# Design review: a nanobody against the plasmid maintenance system killer protein

An arginine on one helix of the target, held between acidic side chains of the nanobody's CDR3 loop, was the most distinctive residue of the starting site. The target was the bacterial plasmid maintenance system killer protein.

Target sequence: MSAPPFELLFTTEAEKVIVDLRSQQQFASKFKKVRKALRLLEQEGPRHPGSHSHDDKSVPGPEGATLWESYVENRTPSAWRIWWIYGPGEGQLTIVTIGPHP

Starting nanobody (VHH) sequence: QVQLQESGGGLVQAGGSLRLTCALSERSPIIYILGWFRQPPGKEREFVASLEVKDGITHYTDSVKGRFTISRDNAENTLYLQMNSLKTEDTAVYYCAANWGYNYDDPDEYDYWGQGTQVTVSS

Modelled complex:
């Protein structure tokens, strides 16, 4: 099992969310929270307590990989999350999407 | 994580030139700005130059405008700072840095930093 720091990879969807948040001043606070959460995953790994990572075994990720989610902000039902998977390479996490919980 | 490593610093006479290189360990689509900062002896870290990754837009602090050129080699994932007409006032530790946000001249807004390379300009 790989240890931090991890290399973060981004799907097109995840990249678009980040670009949209960065480009709009009204999202400056949310953007900072997303940056902090992503850096925590990268630098400390998904098992760091501050990420509050857990898997969702009922919803498979891309190509059947286990989909994980980590919190961006305080753990409320509508709190934004980062959804991600391990891989595809060793020491990598792929960020699938970022946003509020449906 | 993205790691940055500067090289190319050294001792140079006033009026001389030096080219700093910053190797980034990985390409990251979320990095928006690459920048150079410097810390002169006994002073706080200050902005030197920045480059927007997507559009190539550059910014320079006034004291280096016309003498320094920031550039990048996308294929090599490398940032450069060409320093010409060096002055003793340019003596500092130079840092490269990467920023996910749009604030190009605030060091507190940069997410990743190199360890720095010393540039010493003698008269």
């Amino acid at each position: 099992m790989s240890a931090p720091p991890f290399e973060l990879l981004f799907t097109t969807e995840a990249e678009k969310v980040i670009v949209d948040l960065r480009s709009q001043q009204q999202f400056a606070s949310k953007f900072k929270k997303v940056r902090k959460a992503l850096r925590l995953l990268e630098q400390e790994g998904p098992r760091h307590p501050g990420s509050h990572s857990h898997d969702d075994k009922s919803v498979p990720g891309p190509e059947g990989a286990t989909l994980w989610e980590s919190y961006v902000e305080n753990r409320t039902p509508s709190a934004w999350r980062i959804w991600w998977i391990y891989g595809p390479g060793e020491g990598q996490l792929t960020i699938v999407t970022i946003g509020p919980h449906p | 994580q993205v790691q940055l490593q500067e090289s190319g610093g050294g001792l140079v006479q006033a009026g001389g030139s030096l080219r700093l290189t910053c190797a980034l360990s990985e390409r990251s689509p979320i990095i928006y700005i690459l920048g150079w900062f410097r810390q002169p002896p006994g002073k706080e870290r200050e902005f030197v130059a920045s480059l927007e990754v997507k559009d190539g837009i550059t910014h320079y602090t006034d004291s280096v405008k016309g003498r320094f050129t920031i550039s990048r080699d996308n294929a090599e994932n490398t940032l450069y700072l060409q320093m010409n007409s060096l002055k003793t006032e340019d003596t500092a530790v130079y840092y490269c840095a990467a920023n996910w946000g749009y604030n190009y001249d605030d060091p507190d807004e940069y997410d990743y930093w190199g360890q720095g390379t010393q540039v010493t300009v003698s008269s």

All structures were modeled, and every effect on binding is a prediction that has not been tested experimentally. Numbering is sequential along each chain and follows no antibody scheme.

The arginine was target R35, paired with binder E109 and D111. CDR3 also reached target R22, L38, R39 and E42, while CDR1 lay against target E7, F10, E15, I18 and R22. Every substitution was in the binder, and each mutant was compared with the parent sequence, meaning the best design at that point.

## CDR3 at R35 and R39, and CDR1 at F10

The P29S and D111P mutant reduced predicted binding relative to the starting sequence, and was dropped. Binder P29 had rested on target F10 and E15, while D111 had formed salt bridges with target R35 and R39 and a backbone hydrogen bond to R39. The mutant could not be placed reliably. Proline lacks aspartate's charge and constrains the backbone, but this pair alone could not show which substitution was responsible.

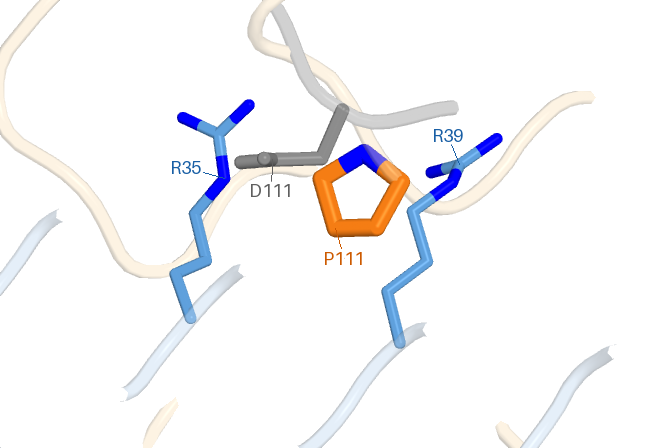
D111P beside target R35 and R39, with the old side chain in gray, the new one in orange and target residues in blue. Here and below, any dashes link polar atoms that lie close in one sampled model; some don't hold up in repeat predictions, and the text doesn't count them.

With W100M and E109D, the parent sequence was predicted to be outperformed. Binder M100 kept the tryptophan's backbone hydrogen bond to target R22 and its packing against R35 and R39, though not L38. D109 held target R35 as glutamate had, and a backbone hydrogen bond to target R22 passed from binder I30 to G101. A flexible methionine and a shorter acid may have fitted the arginines more comfortably. Both were carried forward.

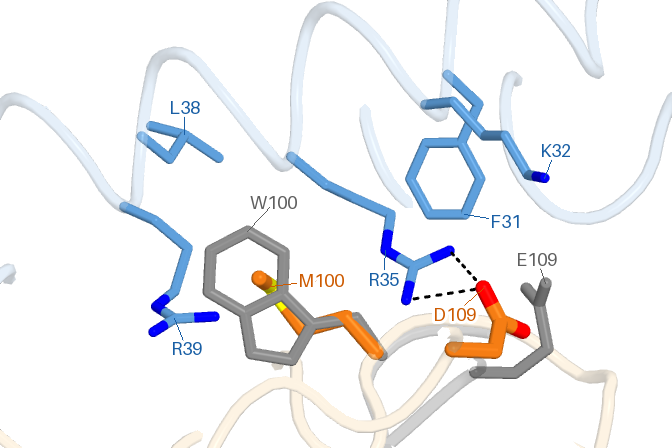
W100M and E109D with target F31, K32, R35, L38 and R39.

D111Y gave a poorer predicted binder than the parent sequence. In this parent, the aspartate had a salt bridge to target R35 and a backbone hydrogen bond to R39. The mutant's position was uncertain, plausibly because a bulky neutral ring could not replace that charge pairing.

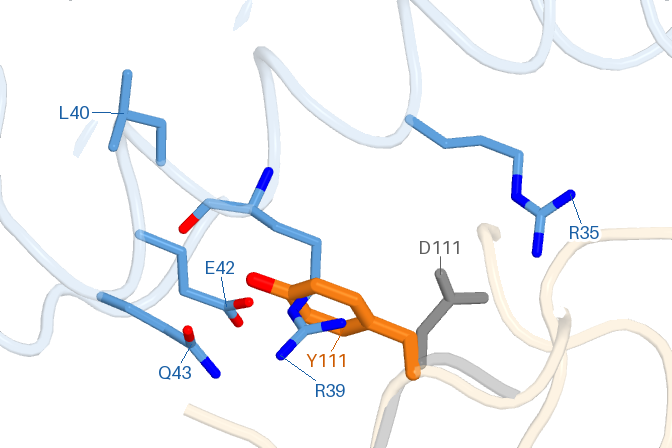
D111Y laid onto the earlier design's pose, with target R35, R39, L40, E42 and Q43.

The I30L substitution lowered modeled binding. Binder I30 had nestled against target F10 and I18, and no dependable arrangement emerged with leucine. Since the side chains are similar in size and hydrophobicity, the patch may have favored isoleucine's particular shape.

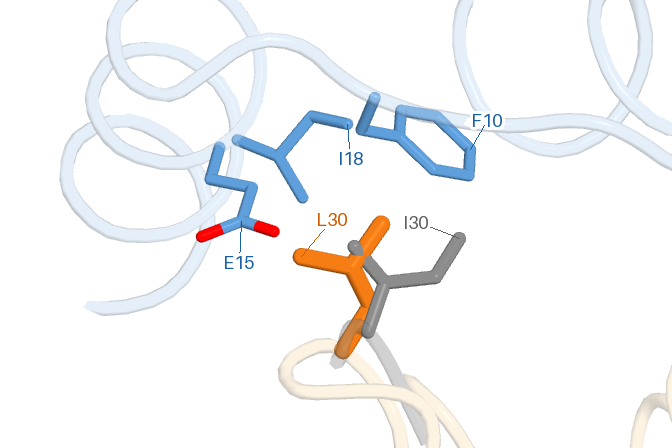
I30L with target F10, E15 and I18.

After I33T, the parent sequence remained by far the better predicted binder. Binder I33 had only grazed target R22, so the contacts did not explain why the mutant had no clear placement. Isoleucine may have supported the nanobody's own loop structure in a way that a smaller, polar residue could not.

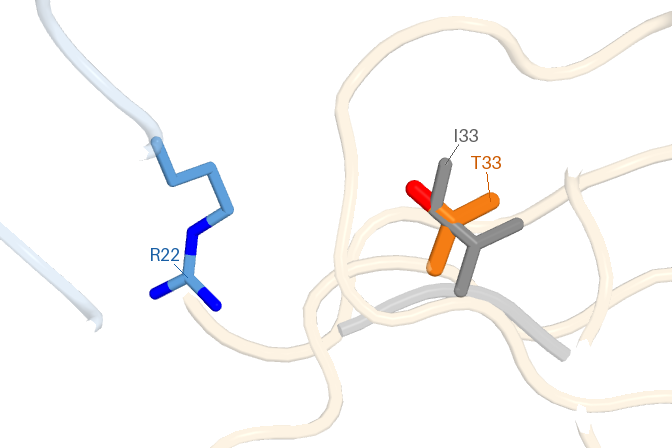
I33T near target R22.

## Side chains facing E42, R22 and R35

Y112S produced a much poorer binder than the parent sequence in the predictions. The tyrosine had lain against target R39 and E42 and hydrogen-bonded to E42. Serine retains a hydroxyl but lacks the ring's reach and surface, which may be why the model found no convincing complex.

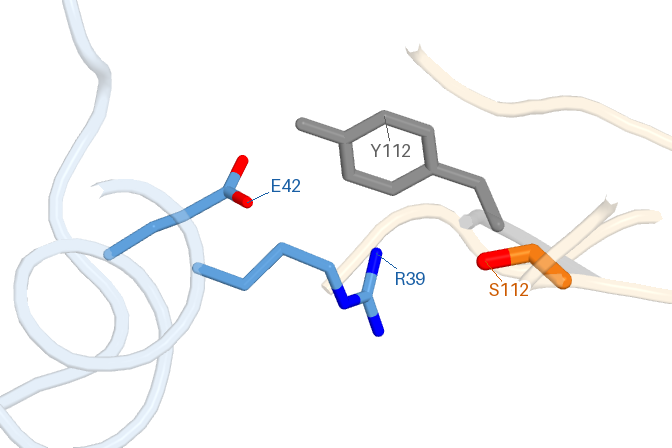
Y112S with target R39 and E42.

The Y32S mutant left predicted binding essentially unchanged, and was not adopted. Binder Y32 had touched target V19 and R22, whereas serine touched only R22. The backbone hydrogen bond to R22 moved from binder G101 back to I30. The ring and its V19 contact therefore appeared dispensable in this parent.

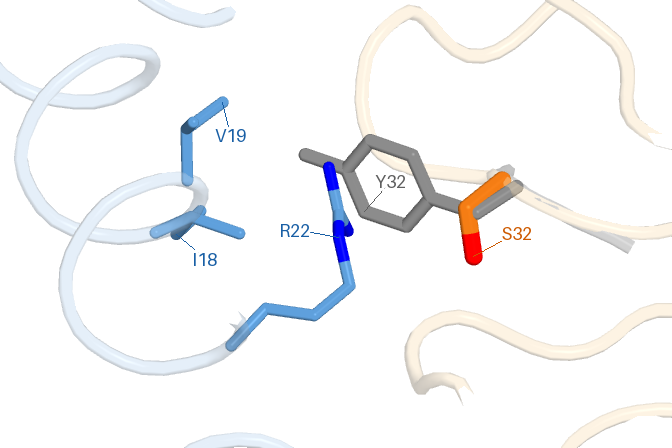
Y32S with target I18, V19 and R22.

With M100E, the parent sequence was expected to bind far better than the mutant. Methionine had packed along target R35 and R39, with its backbone bonded to R22. An acid might seem suited to those arginines, yet the mutant had no trustworthy pose. Both tryptophan and methionine had been accommodated, suggesting that this position needed nonpolar surface against the arginine side chains.

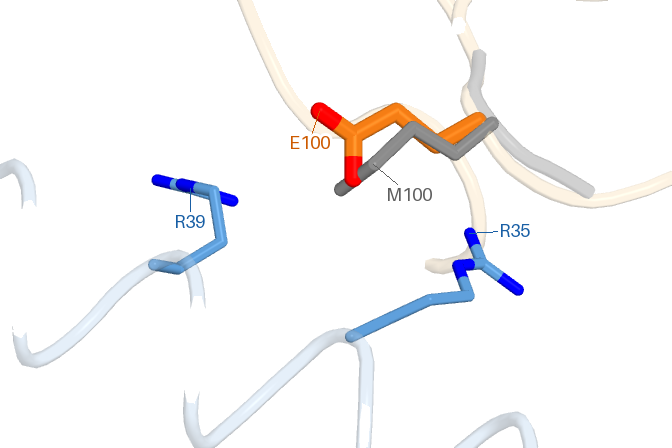
M100E laid onto the earlier design's pose, with target R35 and R39.

I30T with D111W made a far poorer predicted binder. The pair reduced the hydrophobic surface facing target F10 and I18 and removed an acid paired with target R35. Either change could have left the complex unresolved, and their effects could not be separated.

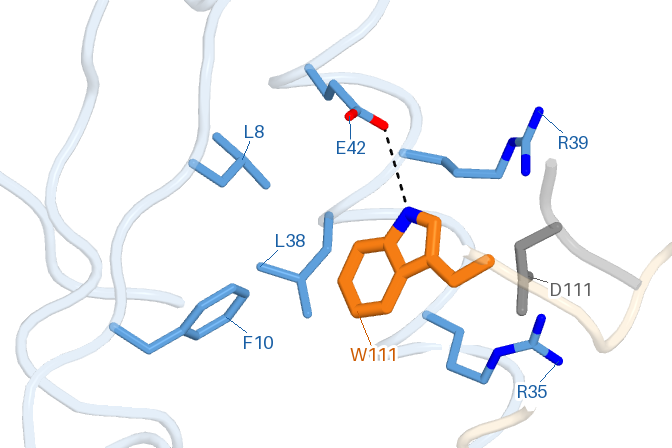
D111W with target L8, F10, R35, L38, R39 and E42.

## CDR1 along the target strand, and the end of CDR3

Together, P29Q and I33L did essentially nothing to modeled binding, and neither was kept. Binder Q29 exchanged proline's packing on target F10 and E15 for a hydrogen bond to the F10 backbone, while L33 made no consistent target contact. Binder Y102 gained a hydrogen bond to target Q25, and I30 replaced G101 in bonding to target R22. These rearrangements brought no evident net gain.

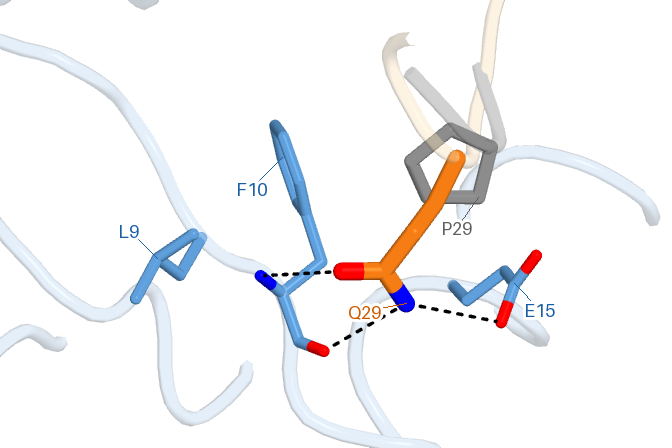
P29Q with target L9, F10 and E15.

Against E26R with D109Q, the parent sequence stayed the better predicted binder. Binder E26 had sat near the like charges of target E7 and E42, so reversing it looked chemically reasonable. However, D109Q also removed a charge paired with target R35. The mutant's placement was unreliable, and the value of E26R alone remained unknown.

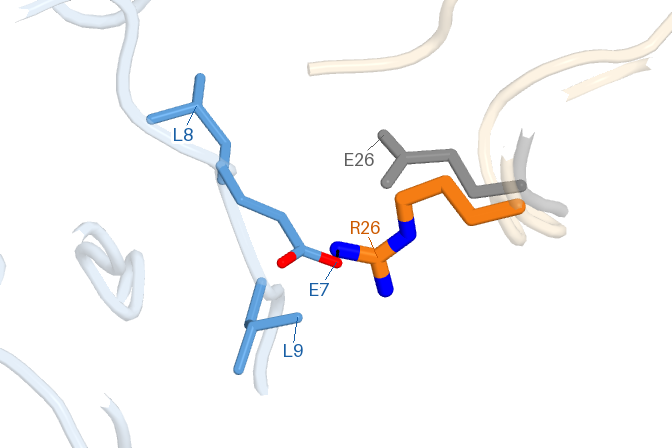
E26R with target E7, L8 and L9.

P29A yielded a weaker predicted binder than the parent sequence. Proline had packed against target F10 and E15, and the alanine mutant settled into no well-defined position. Alanine presumably gave up some contact surface and loop rigidity without adding a polar interaction.

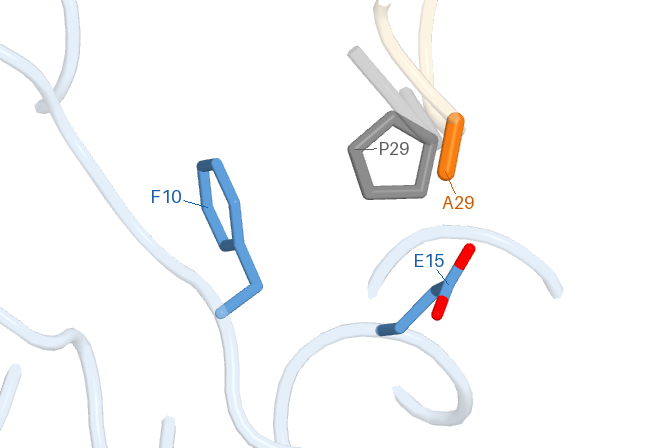
P29A with target F10 and E15.

The Y32I and Y112W mutant sharply reduced computed binding. Binder Y32 had contacted target V19 and R22, and Y112 had contacted target R39 and E42. Tryptophan is larger than tyrosine and lacks the hydroxyl suited to E42, but with a second substitution and no credible pose, the loss could not be assigned to it.

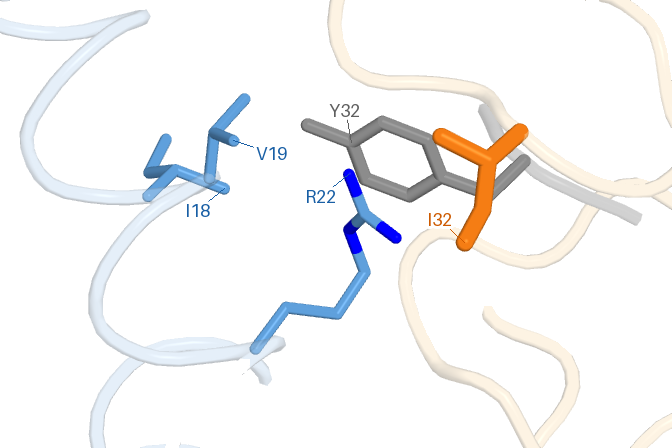
Y32I with target I18, V19 and R22.

## The helix bearing E15 and R22

With P29S alone, the parent sequence was predicted to be outperformed by a wide margin, and the mutant became the new parent. Serine gave up proline's contact with target F10, stayed against E15 and added a hydrogen bond to it. Binder Q1 lost its packing on target P5, and G101 its backbone bond to target R22.

Because alanine had fared worse, the hydroxyl reaching E15 was a likelier explanation than small size. The result also pointed to D111P as the liability in the earlier pairing with P29S, although the parent had changed since then.

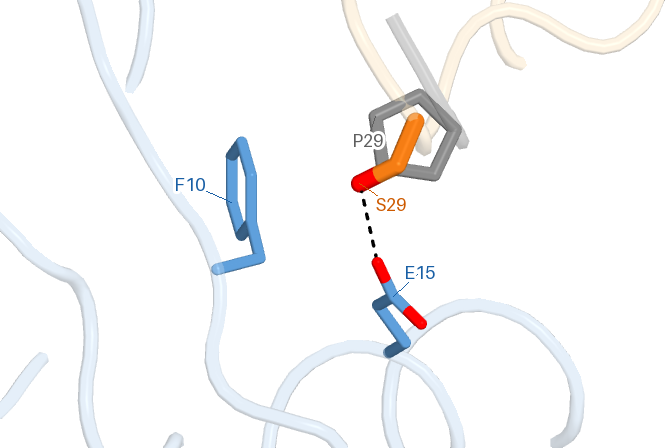
P29S with target F10 and E15.

Y102K gave a better predicted binder and was carried forward. Tyrosine had only brushed target R22, whereas lysine packed against it. Binder I30 regained its backbone hydrogen bond to R22, and D111 lost its backbone bond to target R39. Charge pairing could not explain a lysine beside an arginine, so the flexible chain may simply have fitted more closely.

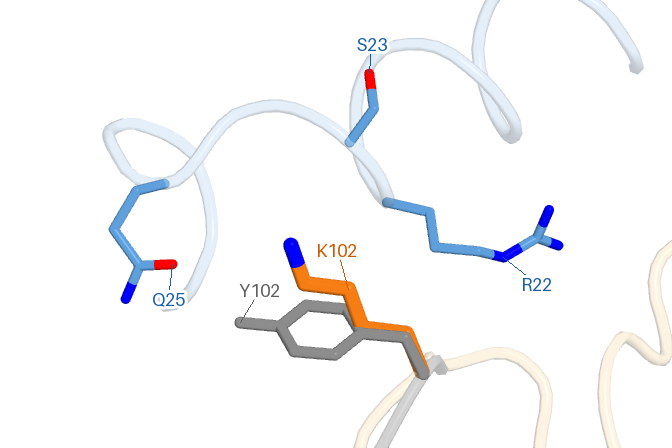
Y102K with target R22, S23 and Q25.

## The arginine face and its flanks

The D111E substitution greatly reduced predicted binding. Aspartate had formed salt bridges with both target R35 and R39. Glutamate kept the R35 bridge and the R39 packing, but had a backbone hydrogen bond to R39 in place of that salt bridge. The extra methylene probably moved the carboxylate away from where it could serve both arginines.

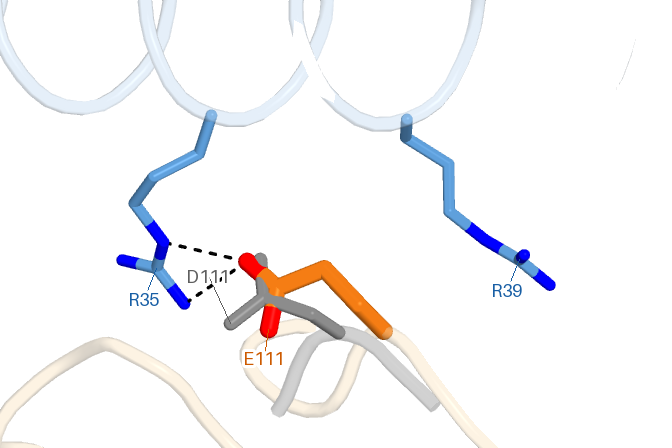
D111E with target R35 and R39.

After Y32Q, the parent sequence was still much the stronger modeled binder. Glutamine lay against target R22 as tyrosine had, but other contacts changed. Binder N99 lost a hydrogen bond to target R35, K102 came off target R22, and D111 traded its salt bridge with target R39 for a backbone hydrogen bond. Serine had been tolerated in an earlier parent, so a disturbance of CDR3 seemed a better explanation than loss of the ring.

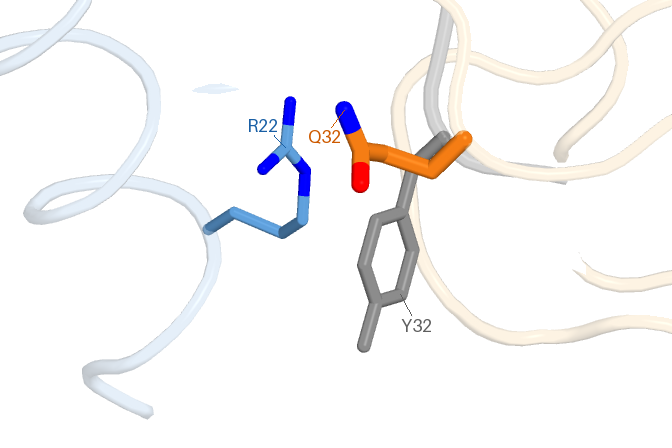
Y32Q with target R22.

S29L with Y112L made a far poorer predicted binder, and the nanobody shifted on the target. Binder L29 met target L38 instead of bonding to E15, while L112 only skimmed target E42 and Q43, without tyrosine's hydrogen bond. Binder Q1 lost its backbone pairing with target F6, and E26 moved off target E7. New packing against target P5, E15 and R35 did not compensate. Each leucine removed a hydroxyl that had engaged a glutamate, so either could have contributed.

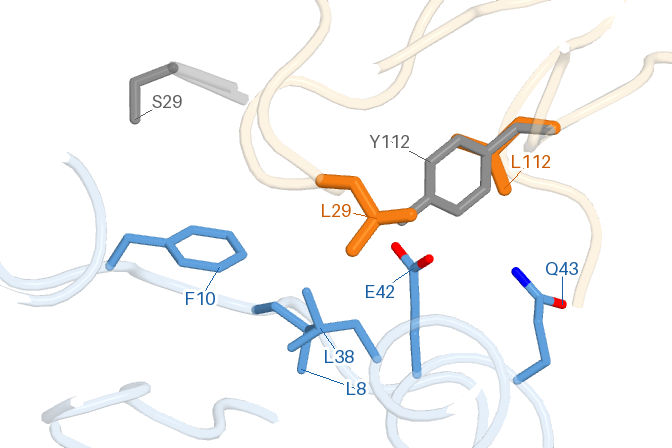
S29L and Y112L, with the old binder laid onto the new pose, beside target L8, F10, L38, E42 and Q43.

The D109E reversion weakened predicted binding. Glutamate kept the salt bridge and backbone hydrogen bond to target R35 and even added a salt bridge to target K32, but binder K102 lost its packing on target R22. The longer acid may have displaced the loop enough to outweigh the new charge pair. In this parent, aspartate was favored on its own merits.

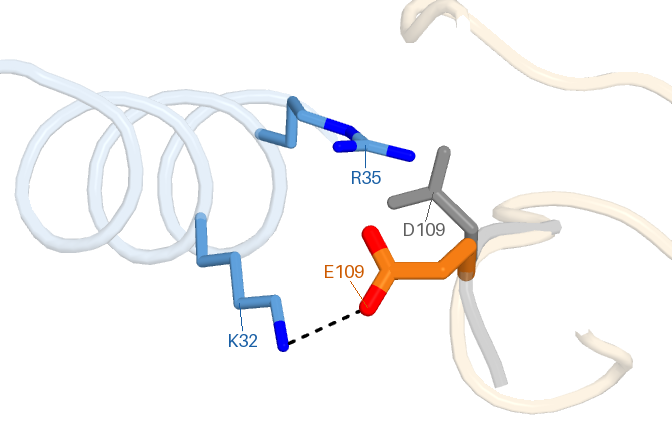
D109E with target K32 and R35.

## The whole interface

The best design overall carried P29S, W100M, Y102K and E109D. It was predicted to bind far better than the starting nanobody, and its interface was modeled with confidence.

Final sequence: QVQLQESGGGLVQAGGSLRLTCALSERSSIIYILGWFRQPPGKEREFVASLEVKDGITHYTDSVKGRFTISRDNAENTLYLQMNSLKTEDTAVYYCAANMGKNYDDPDDYDYWGQGTQVTVSS

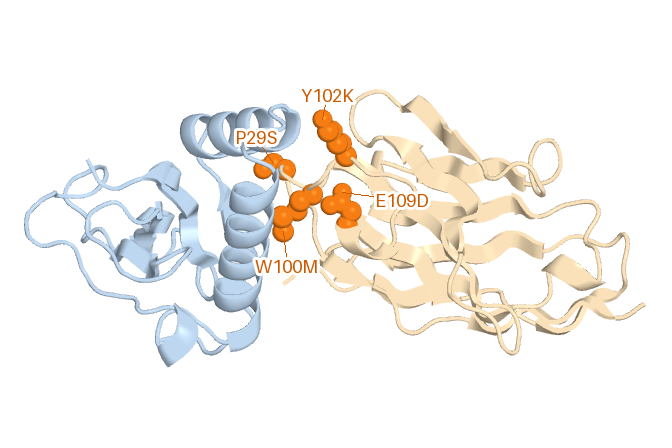
The whole final complex, with the target in pale blue, the binder in pale orange and side chains that differ from the start as orange spheres.

In CDR3, the predictions favored short acids facing the target's arginines: binder D109 at R35, and D111 at both R35 and R39. They also favored nonpolar methionine at binder position 100 against target R35, lysine at 102 against R22, and tyrosine at 112 to span R39 and E42. Binder N99 bonded to target R35, and Q1 to the backbone of target F6, but neither was varied.

In CDR1, the predictions favored serine at position 29 to hydrogen-bond with target E15, isoleucine at 30 on target F10 and I18, and a hydrophobic residue at 33 despite its slight contact. Position 32 accepted tyrosine or, in an earlier parent, serine.

The predictions argued against lengthening either aspartate, replacing binder D111 or Y112, and introducing glutamate at 100, alanine at 29, leucine at 30, glutamine at 32 or threonine at 33. Complementary charge was not sufficient at this modeled site, where side-chain length and shape also had to fit.